# Shaping a minibinder against bacterial peptide deformylase

Peptide deformylase is the bacterial enzyme that removes the formyl group from the start of newly made proteins. The site considered here combines a helix rich in basic residues with neighboring strands and loops. A 73-residue minibinder faces it with two helices.

Target sequence: MRCQGGDRDGSRRGDSEMIQLFQYPHLTLMQTSTPWTQDDSINGYDDIEKFENDFIDLMIAEKGMGLAANQIGITKRFFAIGHSSFDTFKNHAIIWNPQVINFSEDKVIDVEGCLSFKGIWLKVERPSIVEVKYETTQGETKFAKLTGMESKCFQHECDHLEGITFNKRVSKLRWEMANKKSK

Starting binder: MKLTPAQENRSKIIELTNDIIIDSKLLIEALKKGPSDKNLFLQKFYASEIKDSPEYIPKLYKKYKRSLKEEAQ

All structures and binding effects described here are computed predictions, not measurements.

## 1. Binder positions 41 and 53

Mutating phenylalanine 41 to arginine and serine 53 to glutamate is disfavored by the calculation relative to the starting design. Originally, Phe41 on helix 2 rests against the target's Gln4, Gly5, Val111 and Trp121, while Ser53 hydrogen-bonds to its Arg174. The variant cannot be placed reliably. Arginine may suit that largely nonpolar patch poorly, but neither mutation is tested alone.

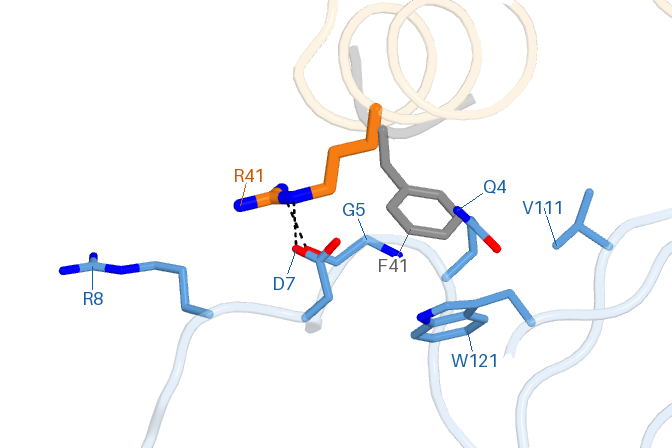
Phenylalanine 41 to arginine near Gln4, Gly5, Val111 and Trp121, with the old side chain gray, the new one orange and target residues blue. Throughout, dashed lines are the polar contacts of just the one model drawn; a bond that most other predictions lack is treated as absent in the text.

## 2. Binder position 13

Changing isoleucine 13 to valine leaves the calculation essentially indifferent. Neither side chain makes lasting contact with the target from this helix 1 position. The starting design remains the running best.

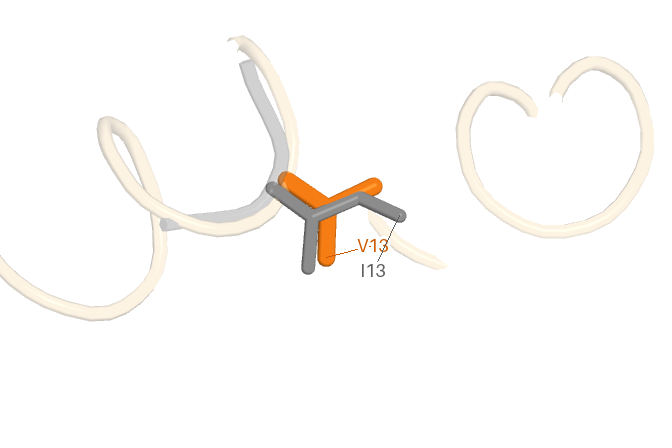
Isoleucine 13 to valine, with no target residue close enough to draw.

## 3. Binder positions 15 and 52

Glutamate 15 to valine, combined with aspartate 52 to alanine, is disfavored. Glu15 on helix 1 normally hydrogen-bonds to the target's Ser171, and Asp52 on helix 2 forms a salt bridge with its Lys181. Nonpolar side chains can do neither, which may explain why no dependable binding mode emerges.

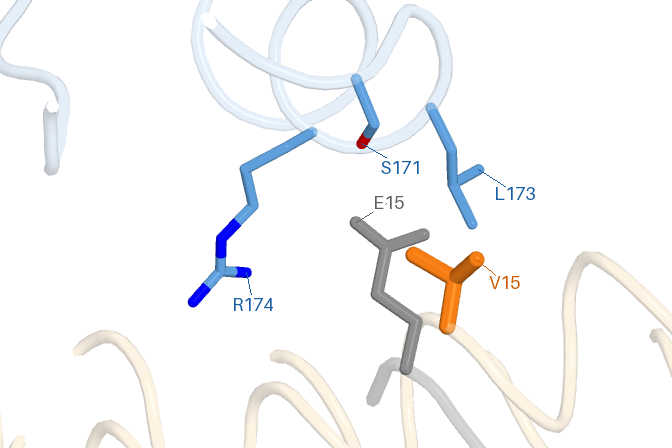
Glutamate 15 to valine near the target's Ser171, Leu173 and Arg174.

## 4. Binder positions 41, 42 and 53

With phenylalanine 41 to histidine, leucine 42 to lysine and serine 53 to asparagine, the design is disfavored. Phe41 and Leu42 both cover the target's Val111, so polar replacements plausibly weaken a hydrophobic contact. Ser53's bond to the target's Arg174 is also at stake, and the new arrangement is too uncertain to separate these effects.

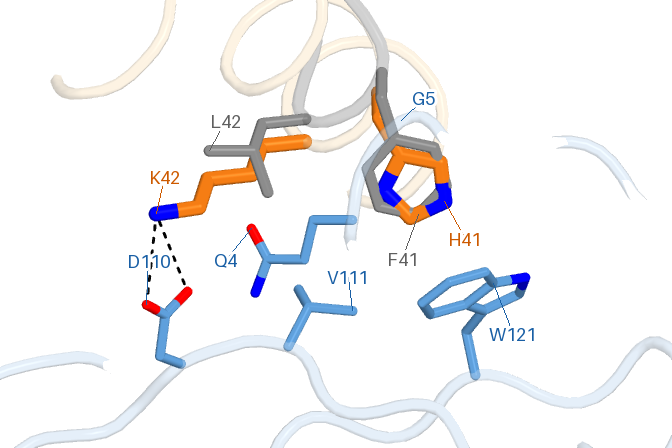
Phenylalanine 41 to histidine and leucine 42 to lysine near the target's Gln4, Val111 and Trp121.

## 5. Binder positions 42 and 56

Leucine 42 to methionine and tyrosine 56 to phenylalanine are jointly disfavored, leaving no trustworthy model of the complex. The original residues lie against the target's Val111 and Met177, respectively. Both replacements could still make nonpolar contacts, so the cause is unclear.

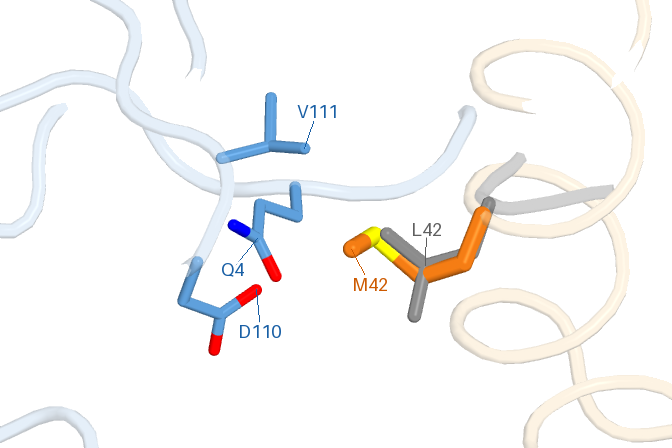
Leucine 42 to methionine near the target's Gln4, Asp110 and Val111.

## 6. Binder position 15

Mutating glutamate 15 to alanine alone is disfavored by the calculation, and the binder's placement becomes uncertain. Alanine's side chain cannot hydrogen-bond to the target's Ser171. This suggests that Glu15 matters in itself and that its loss contributes to the result of design 3.

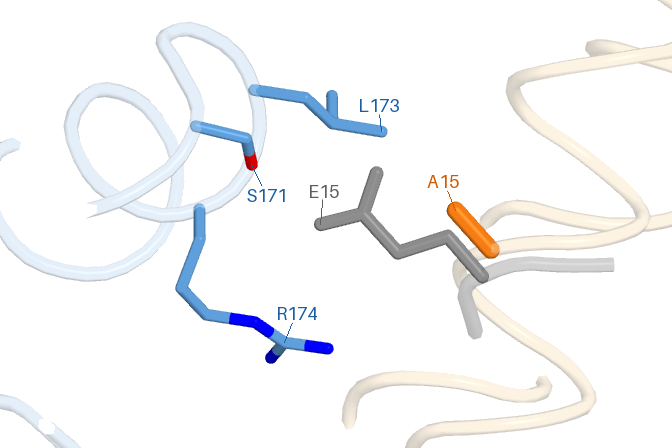
Glutamate 15 to alanine beside the target's Ser171, Leu173 and Arg174.

## 7. Binder positions 46 and 52

The pairing of tyrosine 46 to methionine with aspartate 52 to valine is disfavored. It removes a ring lying on the target's Val111 and Lys123, along with the charge paired with its Lys181. Either loss could explain the lack of a well-defined complex. The starting design is still the running best.

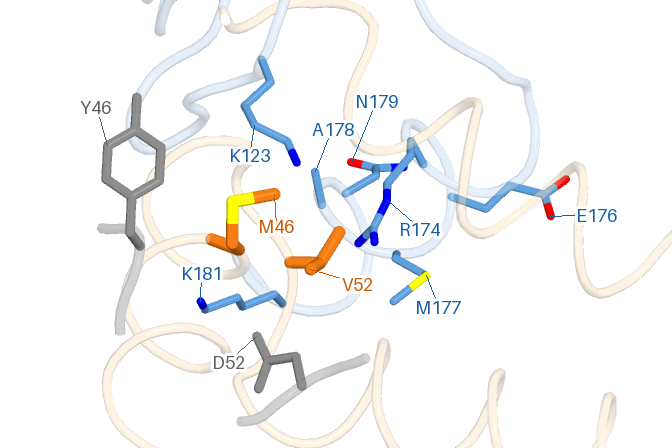
Tyrosine 46 to methionine and aspartate 52 to valine, laid onto the earlier pose near the target's Lys123 and Lys181.

## 8. Binder positions 23 and 53

Aspartate 23 to serine, together with serine 53 to tyrosine, is favored by the calculation and becomes the running best. Residue 23 on helix 1 trades a salt bridge with the target's Lys123 for a hydrogen bond, and the binder's Glu49 now pairs with that lysine. Tyr53 gives up serine's bond to the target's Arg174 and leans on Met177, a good partner for aromatic rings. These gains apparently outweigh the packing lost by the binder's Leu16 on Leu173 and its Asp52 on Lys181.

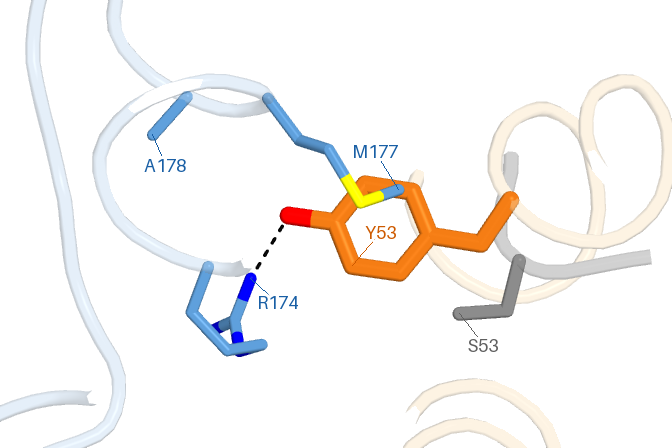
Serine 53 to tyrosine near the target's Arg174, Met177 and Ala178.

## 9. Binder position 54

Proline 54 to alanine is strongly favored, giving a new running best. Neither residue touches the target consistently, yet the binder's Leu16 and Asp52 regain their packing on the target's Leu173 and Lys181. Proline lacks the backbone hydrogen that a helix uses for bonding, so alanine probably lets helix 2 adopt a better shape.

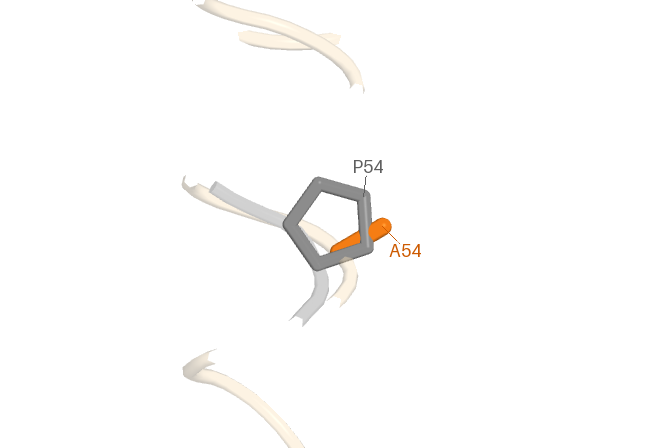
Proline 54 to alanine, with no target residue near enough to show.

## 10. Binder positions 53 and 60

Mutating tyrosine 53 to aspartate and leucine 60 to tyrosine is favored, and both are carried forward. Residue 53 leaves the target's Met177 for a salt bridge with Arg174, which also gains contacts from the binder's Glu49 and Asp19. Tyr60 reaches the target's Leu173, whereas leucine made no regular contact. The binder's Phe45 and Glu49 lose packing on the target's Leu122 and Lys123, respectively. Charge pairing and added nonpolar coverage may both help.

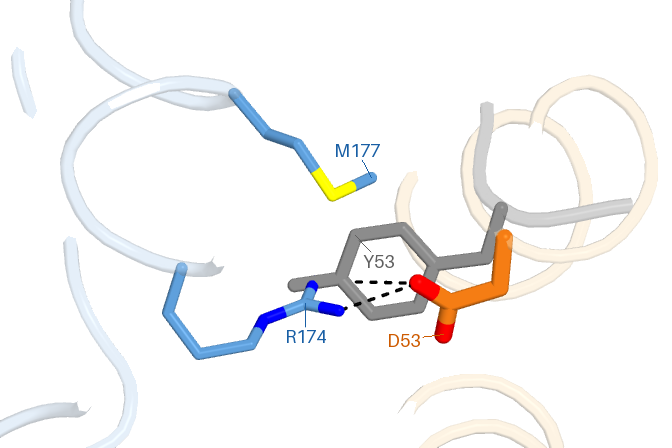
Tyrosine 53 to aspartate near the target's Arg174 and Met177.

## 11. Binder positions 1, 11 and 26

Methionine 1 to proline, serine 11 to alanine and leucine 26 to phenylalanine together yield a favored design, the new running best. Positions 1 and 11 stay clear of the target. Leu26 on helix 1 only grazes the target's Ile109 and Lys123, while the larger Phe26 settles onto Ile109. That hydrophobic contact is a plausible cause, though alanine could also steady the helix.

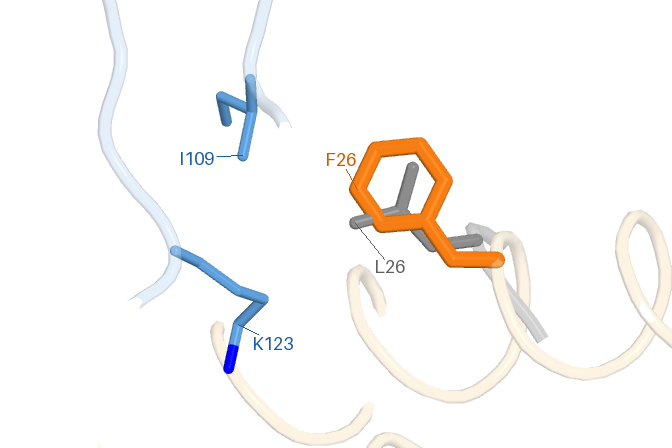
Leucine 26 to phenylalanine beside the target's Ile109 and Lys123.

## 12. Binder positions 19, 26 and 37

Combining aspartate 19 to lysine, phenylalanine 26 to serine and aspartate 37 to glutamate is strongly disfavored, with no credible docking. Asp19 on helix 1 bridges the target's Lys123 and Arg174, both of which would be expected to repel lysine. Serine also removes the ring covering the target's Ile109. Asp37 merely brushes the target's Gly5, so that mutation probably matters less.

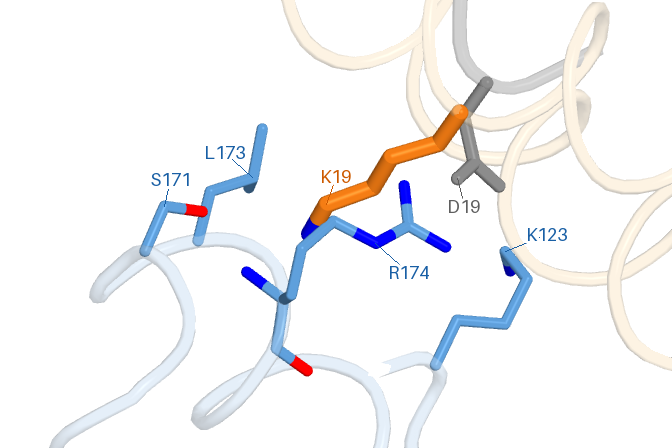
Aspartate 19 to lysine, overlaid on the earlier pose near the target's Lys123 and Arg174.

## 13. Binder positions 15, 48 and 52

Glutamate 15 to aspartate, serine 48 to aspartate and aspartate 52 to threonine are collectively disfavored. The shorter Asp15 pairs with the target's Arg174 instead of reaching Ser171 and Leu173, and the binder's Glu49 loses its bridge to that arginine. At the target's Lys181, residue 48's hydrogen bond fades to a glancing contact, and residue 52's salt bridge becomes a hydrogen bond. Reach and placement seem to matter as well as charge.

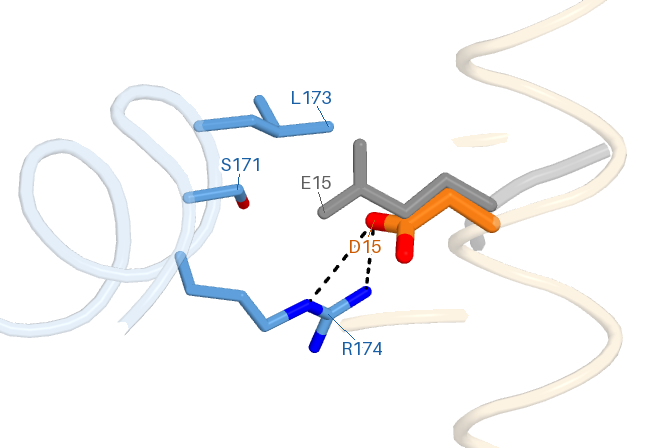
Glutamate 15 to aspartate near the target's Ser171, Leu173 and Arg174.

## 14. Binder positions 45 and 48

The double mutation of phenylalanine 45 to asparagine and serine 48 to alanine is heavily disfavored. Phe45 spans the target's Val111, Trp121 and Lys123, whereas asparagine scarcely reaches Trp121. Ala48 cannot keep serine's hydrogen bond to the target's Lys181. The binder's Leu42 and Tyr46 also slip off Val111 and Lys123, respectively, suggesting a wider loosening of helix 2.

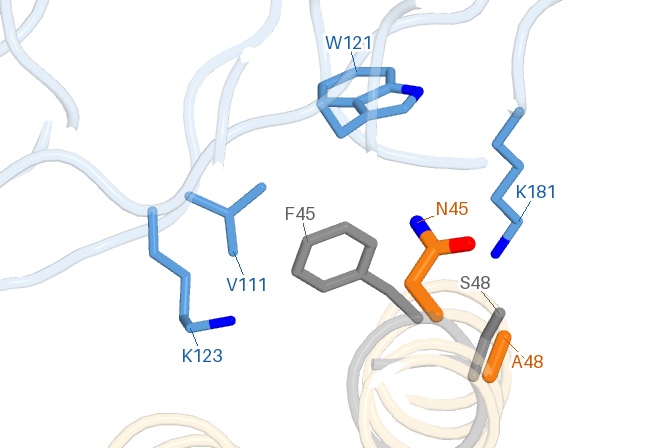
Phenylalanine 45 to asparagine and serine 48 to alanine near the target's Val111, Trp121, Lys123 and Lys181.

## 15. Binder positions 19 and 26

Aspartate 19 to tryptophan with phenylalanine 26 to tyrosine is strongly disfavored by the calculation. Trp19 lies against the target's Ile109, Lys123 and Arg174 but forfeits aspartate's salt bridges, and the binder's Ser23 loses its bond to Lys123. Tyr26 still covers Ile109. As in design 12, losing the charge at position 19 is the likelier cause.

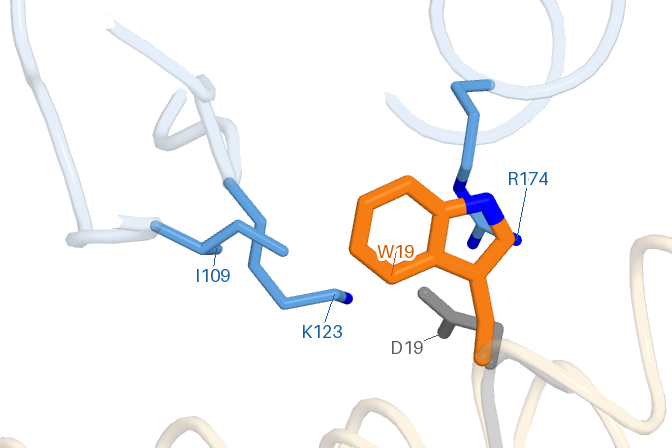
Aspartate 19 to tryptophan among the target's Ile109, Lys123 and Arg174.

## What this target wants

Design 11 is the best overall, strongly favored over the start and with a confidently predicted interface. It carries the new residues Pro1, Ala11, Ser23, Phe26, Asp53, Ala54 and Tyr60.

Final binder: PKLTPAQENRAKIIELTNDIIISSKFLIEALKKGPSDKNLFLQKFYASEIKDDAEYIPKYYKKYKRSLKEEAQ

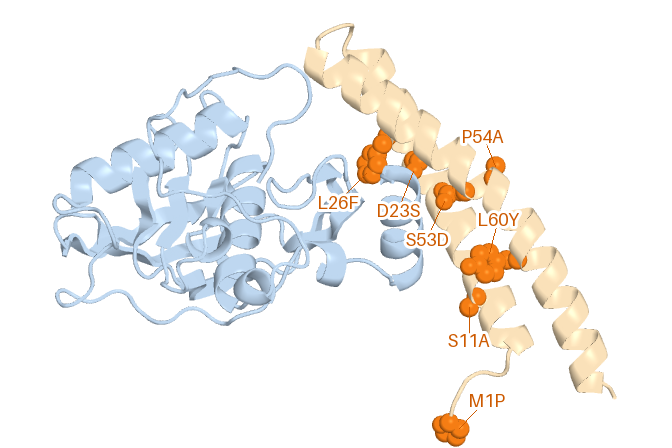
The final complex, with the target pale blue, the binder pale orange and side chains that differ from the start as orange spheres.

The predictions favor well-placed acidic side chains against the target's basic ones. The binder's Asp19 and Glu49 each bridge Lys123 and Arg174, its Asp53 adds to Arg174, and its Asp52 pairs with Lys181. Hydrogen bonds from the binder's Glu15, Ser23 and Ser48 reach the target's Ser171, Lys123 and Lys181, respectively.

They also favor aromatic and aliphatic coverage. The binder's Phe41, Leu42, Phe45 and Tyr46 cover the target's Val111 and Trp121 patch, and its Phe26 covers Ile109. Binder residues Leu16, Tyr56 and Tyr60 meet the target's Leu173 and Met177.

Single mutations give the clearest advice: keep glutamate at binder position 15, and use alanine rather than proline at 54. On the weaker evidence of combined mutations, the predictions argue against basic or bulky residues at 19, polar residues at 41, 42 and 45, and loss of the charge at 52.